Replacements in a nanobody designed against AM324_05585

The target was AM324_05585, a UPF0235 protein from Candidatus Thorarchaeota archaeon SMTZ1-83, and the sequence may represent one domain of it.

Target: MEGWMFSLMFRHAVWENKEGTFIRITARPKSKSRELVLSLEDESLVVNLTSPAREGKANTELLKRLSRLLGVSGGRVSLVSGHKSKGKTVFIEGLTAEQVLRILQEVTNDK

Starting nanobody: EVQLVESGGGLVQAGGSLRLSCVASGITISNHRMAWYRQPPGNERDWVATIDGSRLDYADSVKGRFTVSRDNAKNTLYLQMNSLEPEDTATYYCWDSNVAIWGQGTLVTVSS

This is the structural model for those sequences.
């Protein structure tokens, strides 16, 4: 799949502006899975979080693990919306949508 | 054929220093987003440092001790590792984000 076509397939889950890239997240808190990324869907990246969905613990885990996955300092990853929701939007400063999608493709179990 | 080849690993005492090299062939890396990852024995691969243009990013565990850089004339990425600790023991891998290619790794062992 060429990068251009891949970007079109996931344009609702991953999109960019001049400063960085947004990722739409569907979070699964209190998951027994240790793998962060379950799947990349057309509308969102589905992630497993081990923390309970209270007092921001799941959000803190998400931002920390996502920054390590994407290879950026934690200060470059922020939660834009969905602080109290399983549906969240995060922003990654300084990466393009194509760069993010390539990393996500590397970690997903597509066949 | 595009390849990344790491070298410079070895056995070093705690407090010591090593410089790792990652030589690229078949591509020019001067404008690529490049990173170092490491895999400690029995653990998963973990991010260490990234260079993307003039931007440098480091994992908290290595900040202030490790420096990532590149030499465009030699088409080579470097990782300078100072004040090494036993917890830094791992196989270190070079990653080119633009072409999605890993090197084969170089082993660093830090003894007490």

The site comprised the target's helix end and loop at Ser67 to Ser73, nearby Arg76, and a stretch from Glu93 into the helix bearing Gln99, Arg102, Ile103 and Glu106. Numbering was sequential along each chain, without an antibody scheme. All structures and binding effects were computed, and none was tested experimentally.

The first trial put asparagine in place of the binder's Trp95, a CDR3 residue that packed on the target's Glu106. In the models, this appeared to boost binding, and the variant became the working design. Asn95 made no steady target contact, so the contacts left the gain unexplained.

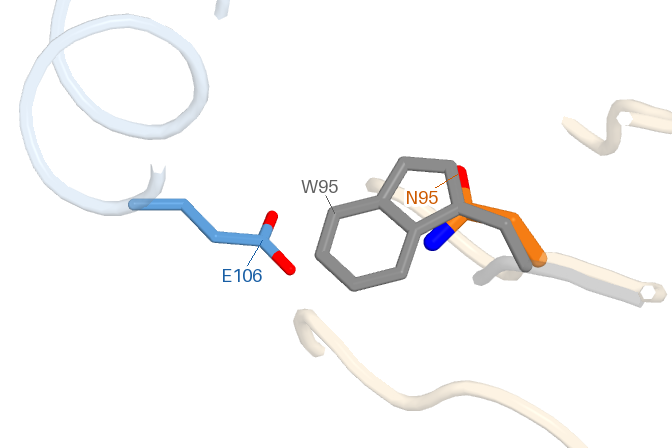
Asparagine (orange) in place of Trp95 (gray), with the target's Glu106 (blue). Only one of the repeated predictions is pictured each time, with dashes for its possible hydrogen bonds; a bond that most other predictions lack is treated as absent in the text.

Next, in CDR2, came serine in place of Arg55, alanine in place of Asp57 and tryptophan in place of Tyr58. Arg55 had lain against the target's like-charged Arg76, and Tyr58 had grazed its Ser73. Asp57 had packed on the target's Val72, hydrogen-bonded to Ser73 and formed a salt bridge with Arg76. For predicted binding, the set was highly detrimental, yielding no reliable pose. Losing the aspartate's polar contacts was a plausible cause, though not an isolated one.

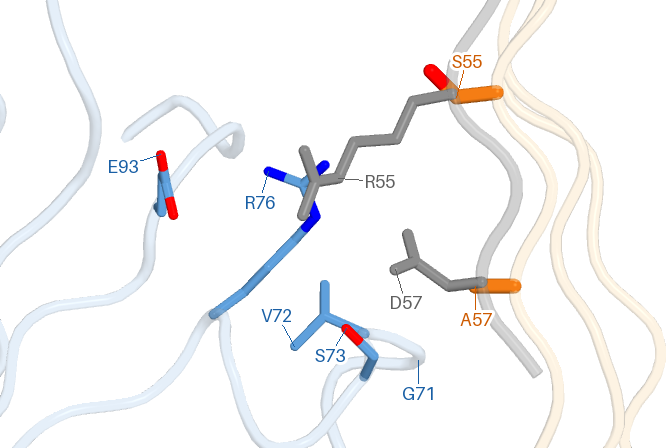
Alanine in place of Asp57 and serine in place of Arg55, with the target's Ser73 and Arg76.

The following trial combined lysine in place of Arg33, glycine in place of Asp57 and phenylalanine in place of Tyr58. Arg33, in CDR1, had hydrogen-bonded to the target's backbone at Leu70 and Gly71 and packed on its Leu95. This binder was predicted to stick far worse than the working design and could not be placed confidently. Lysine lacks arginine's broad hydrogen-bonding group, but losing Asp57 could equally have been responsible.

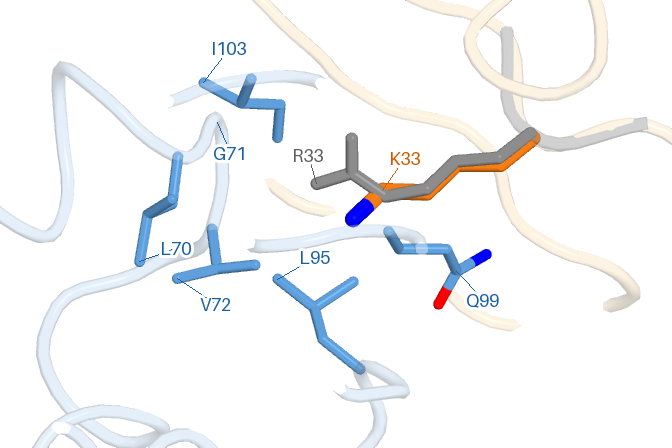
Lysine in place of Arg33, laid onto the earlier pose, with the target's Leu70, Gly71 and Leu95.

Alanine was tried in place of CDR3's Val99, which brushed the target's Arg102. This left the modelled binder about as sticky as before and was not kept. Ala99 had no steady contact, suggesting that the valine contributed little.

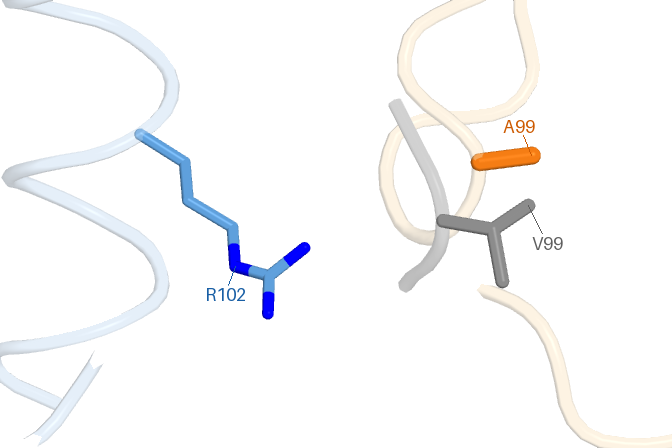
Alanine in place of Val99, with the target's Arg102.

Aspartate then went in place of CDR3's Ala100, which had no steady target contact. The models indicated severely compromised binding, with no dependable pose. The old contacts offered no explanation, although an acid near the target's Glu106 might have been repelled.

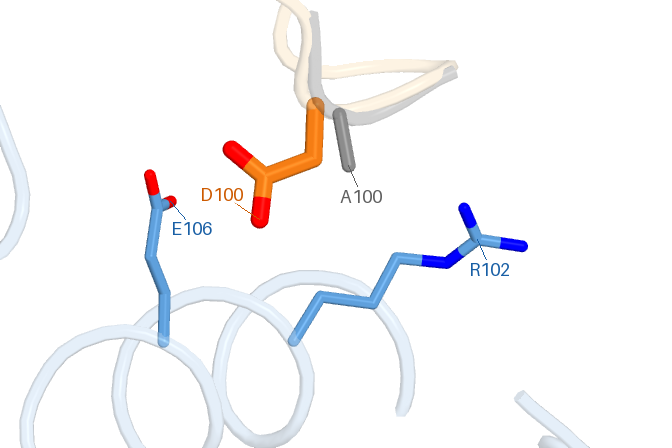
Aspartate in place of Ala100, laid onto the earlier pose, with the target's Arg102 and Glu106.

Tyrosine was put in place of Arg55, the neighbor of the target's Arg76. As far as predicted binding went, this was strongly detrimental, and the pose became uncertain. Removing a like charge was apparently not enough, and a rigid ring may have fitted poorly.

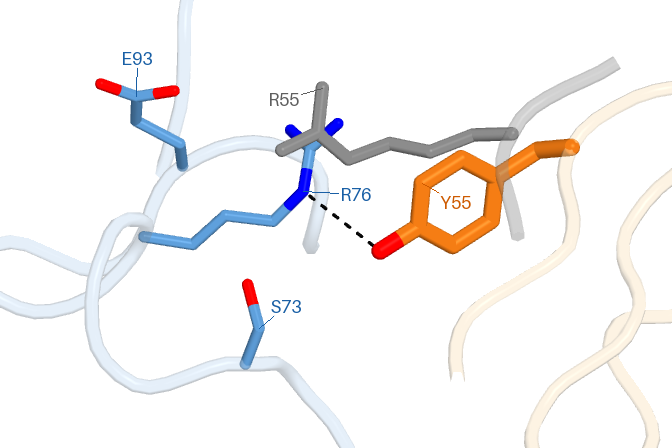
Tyrosine in place of Arg55, with the target's Ser73, Arg76 and Glu93.

Valine was tried in place of CDR2's Thr50, which hydrogen-bonded to the backbone of the target's Gly71. The variant was expected to stick far worse than the working design and had no trustworthy pose. Valine resembles threonine in shape but lacks its hydroxyl, which pointed to that bond as important.

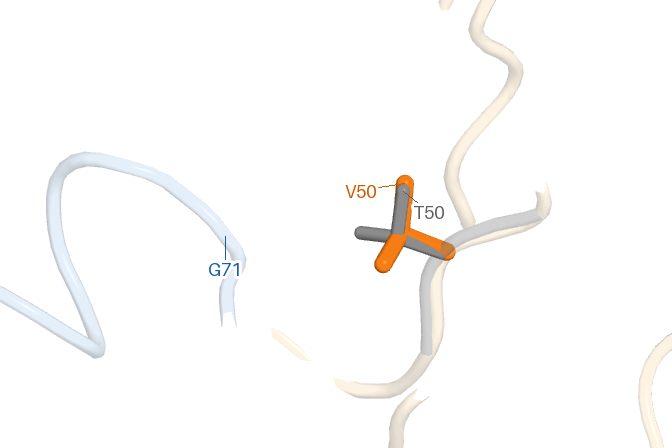
Valine in place of Thr50, laid onto the earlier pose, with the target's Gly71.

Arginine went in place of CDR3's Asn98, whose backbone hydrogen-bonded to the target's Arg102. It rendered the modelled binder less sticky and was dropped. The backbone bond survived, so the cost may have come from adding positive charge beside Arg102.

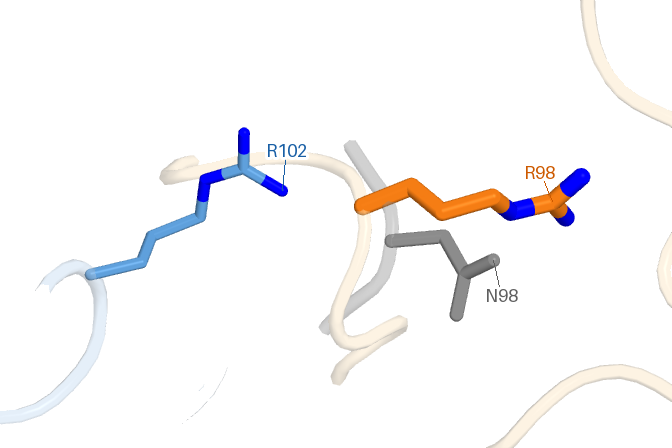
Arginine in place of Asn98, with the target's Arg102.

Another trial joined isoleucine in place of Thr50, phenylalanine in place of Arg55 and threonine in place of Ser97. The old residues had met the target's Gly71, Arg76 and, faintly, Arg102, respectively. Computed binding appeared badly compromised, with no convincing pose. The missing hydroxyl at 50 and the ring at 55 echoed earlier losses, but blame could not be divided.

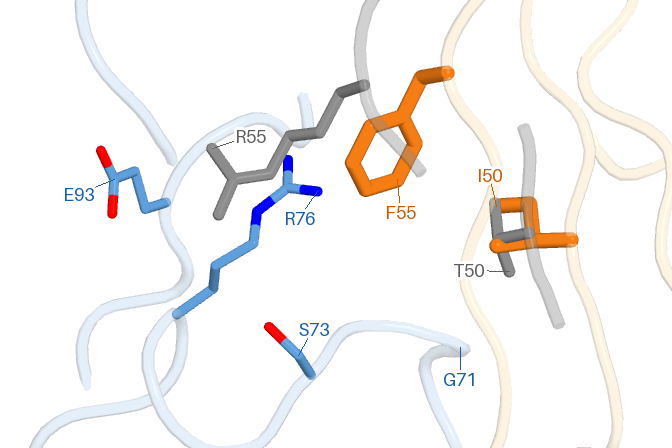
Phenylalanine in place of Arg55 and isoleucine in place of Thr50, with the target's Gly71 and Arg76.

Asparagine was then tried in place of CDR3's Ser97, which only skimmed the target's Arg102. For predicted binding this was beneficial, and it entered the working design. Asn97 packed on the target's Ile103, while the binder's Asp57 stopped packing on Ser73. The longer side chain probably reached helix surface that serine had missed.

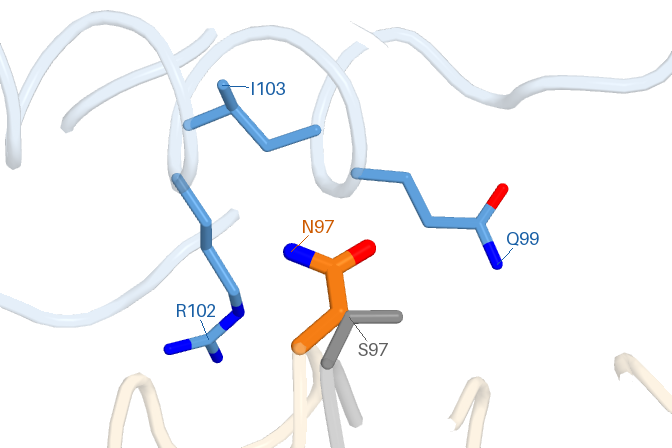
Asparagine in place of Ser97, with the target's Gln99, Arg102 and Ile103.

Next came threonine in place of CDR1's Asn31, tryptophan in place of Asn95 and glutamine in place of Asn98. Only Asn98 had held a steady contact, its backbone bond to the target's Arg102. This binder was predicted to stick better and became the working design. Thr31 made no steady contact, Gln98 kept the backbone bond, and the restored Trp95 packed on the target's Ile103 and Glu106. The binder's Asn97 gained a hydrogen bond to the target's Gln99 backbone and Ala100 packed on Arg102, although Asp57 lost its bond to the Ser73 backbone. CDR3 seemed better seated on the helix, but no single replacement could be credited.

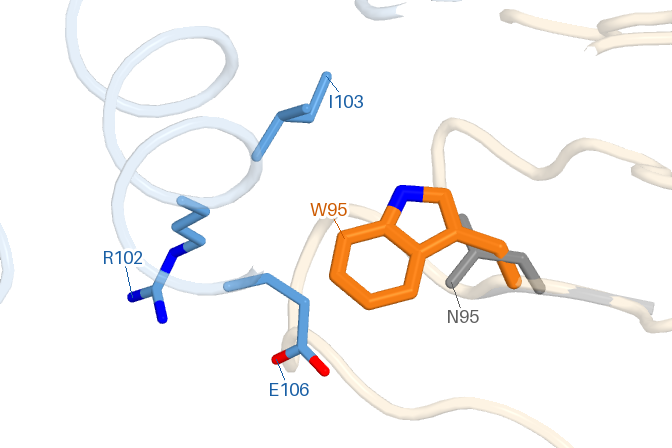
Tryptophan in place of Asn95, with the target's Arg102, Ile103 and Glu106.

The next trial put threonine in place of Tyr58, glutamine in place of Asn97 and leucine in place of Gln98. The old residues had, respectively, grazed the target's Ser73, engaged its Gln99 and Ile103, and bonded to its Arg102. The set made the modelled binder much less sticky. Those contacts all persisted, and the loss of Ala100's packing on the target's Arg102 hardly explained so large a drop.

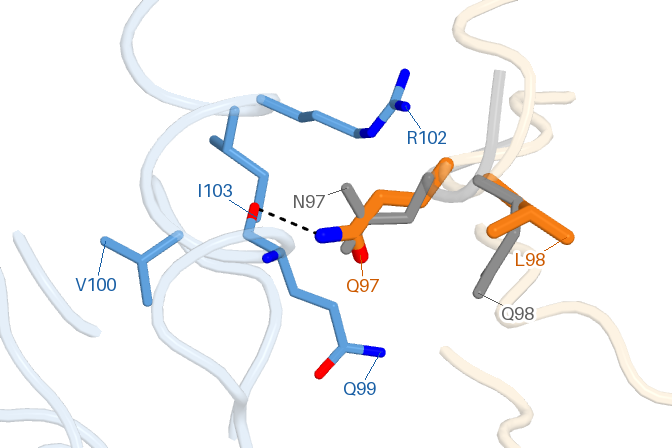
Glutamine in place of Asn97 and leucine in place of Gln98, with the target's Gln99, Arg102 and Ile103.

Valine alone went in place of Asn97, which packed on the target's Gln99 and Ile103 and bonded to the Gln99 backbone. By the models, it sharply compromised binding. Packing remained but the bond vanished, as did the binder's Arg33 bond to Leu70 and Ala100 packing on Arg102. A branched, nonpolar side chain probably both forfeited the bond and disturbed its neighbors.

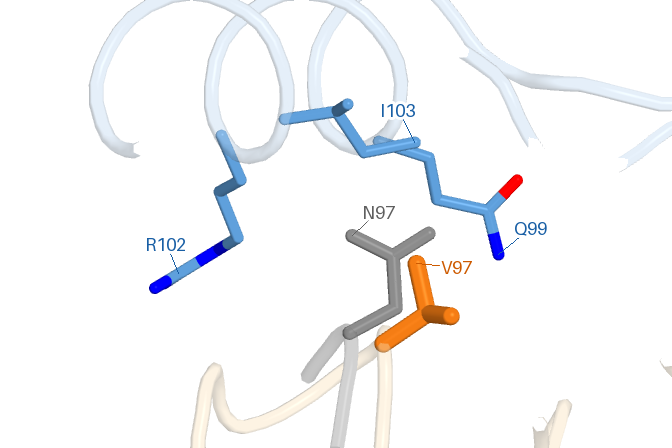
Valine in place of Asn97, with the target's Gln99, Arg102 and Ile103.

In CDR2, valine in place of Ser54 and isoleucine in place of Leu56 accompanied glutamate in place of Asp57. Only Asp57 had steadily touched the target, at Val72, Ser73 and Arg76. For predicted binding the set was about neutral, and it was not kept. Glu57 left Val72 but retained the Arg76 salt bridge and bonded to Ser73, including its backbone, suggesting that a longer acid could serve. In the framework, Tyr37 bonded to the target's Gly71 backbone and Glu44 paired with its Arg65, while Trp102 lost a bond to its Glu106.

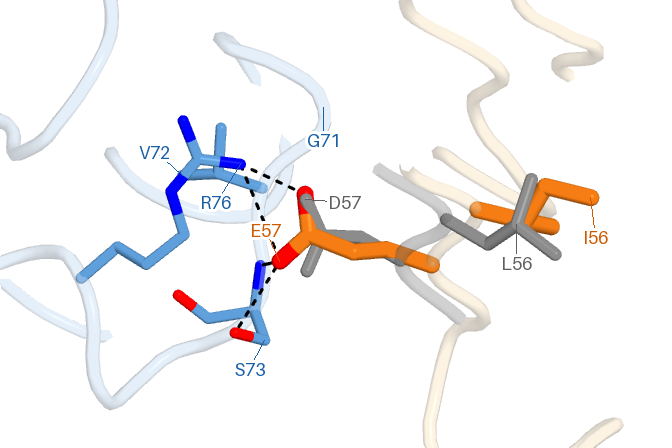
Glutamate in place of Asp57 and isoleucine in place of Leu56, with the target's Val72, Ser73 and Arg76.

Glutamine was then put in place of Asp57, the partner of the target's Ser73 and Arg76. This binder was expected to stick worse than the working design. Gln57 bonded to Ser73 but lost the salt bridge and the Val72 packing. New contacts from the binder's Glu44 to Arg65 and Trp95 to Arg102 did not compensate. Since glutamate had been tolerated, the missing charge was the likely cause.

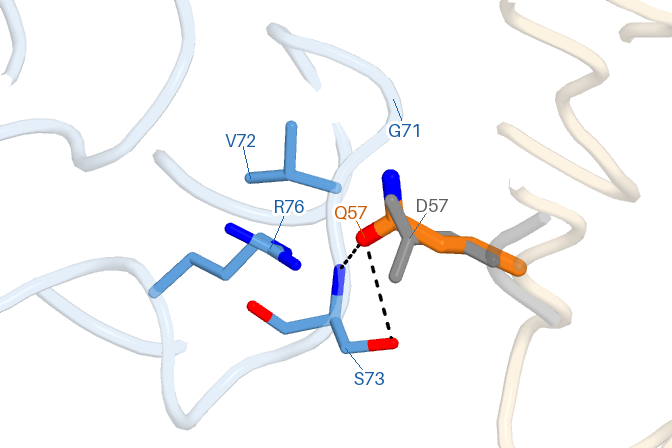
Glutamine in place of Asp57, with the target's Val72, Ser73 and Arg76.

Lysine went in place of Arg55, which still lay against the target's Arg76. It left the modelled binder no more or less sticky and was not adopted. Lys55 made no steady contact, the binder's Tyr37 and Glu44 picked up the target's Gly71 and Arg65, and Asp57 lost its Ser73 bond. Unlike tyrosine, a flexible, basic side chain seemed acceptable.

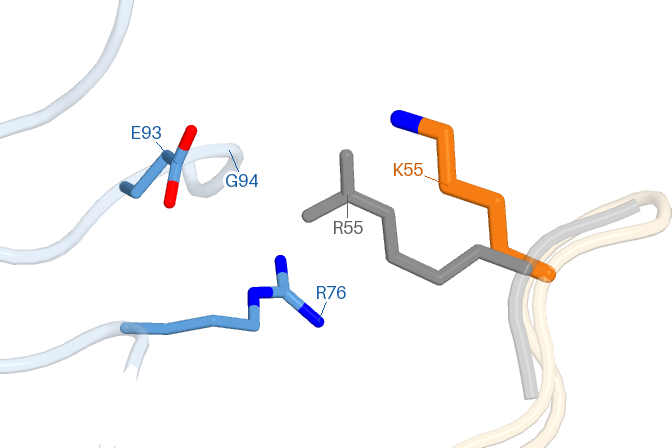
Lysine in place of Arg55, with the target's Arg76, Glu93 and Gly94.

Tyrosine was tried in place of Asn97, which rested on the target's Gln99 and Ile103. In the models it appeared to compromise binding. Tyr97 kept that packing and reached the target's Leu95, but traded the Gln99 bond for bonds to the Leu70 and Gly71 backbone. The binder's Tyr37 and Glu44 again gained contacts, while Arg33, Asp57 and Gln98 lost bonds to the target's Leu70, Ser73 and Arg102, respectively. The ring probably competed with Arg33 and shifted the interface.

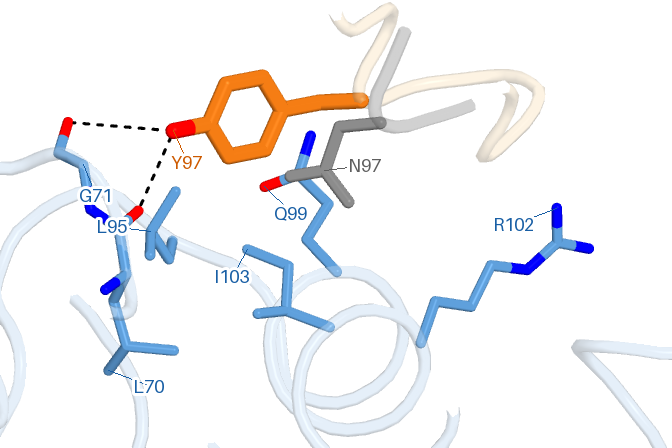
Tyrosine in place of Asn97, with the target's Leu70, Gly71, Leu95, Gln99 and Ile103.

The best design overall carried threonine in place of Asn31, asparagine in place of Ser97 and glutamine in place of Asn98, with Trp95 restored. It was predicted to bind far better than the start, through a confidently modelled interface.

Final nanobody: EVQLVESGGGLVQAGGSLRLSCVASGITISTHRMAWYRQPPGNERDWVATIDGSRLDYADSVKGRFTVSRDNAKNTLYLQMNSLEPEDTATYYCWDNQVAIWGQGTLVTVSS

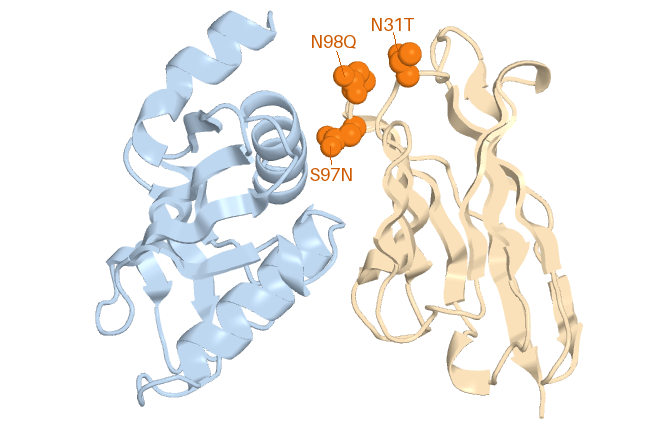
The final complex, with the target pale blue, the binder pale orange and side chains differing from the start as orange spheres.

The predictions favored a binder that offered hydrogen bonds to the target's backbone at Leu69 to Gly71, here through Tyr37, Arg33 and the hydroxyl of Thr50. Beside these, the binder's Trp47 packed on the loop and Asp46 paired with the target's Arg68, though neither was varied. The target's Ser73 and Arg76 were best met by an acid at binder position 57, with arginine or lysine at 55. Its Gln99 to Glu106 helix suited a compact amide at binder position 97, an uncharged amide at 98 and alanine at 100, with Trp95 and Trp102 packing alongside. The predictions disfavored nonpolar residues at binder position 50, rings at 55, loss of charge at 57, valine or tyrosine at 97, arginine at 98 and aspartate at 100.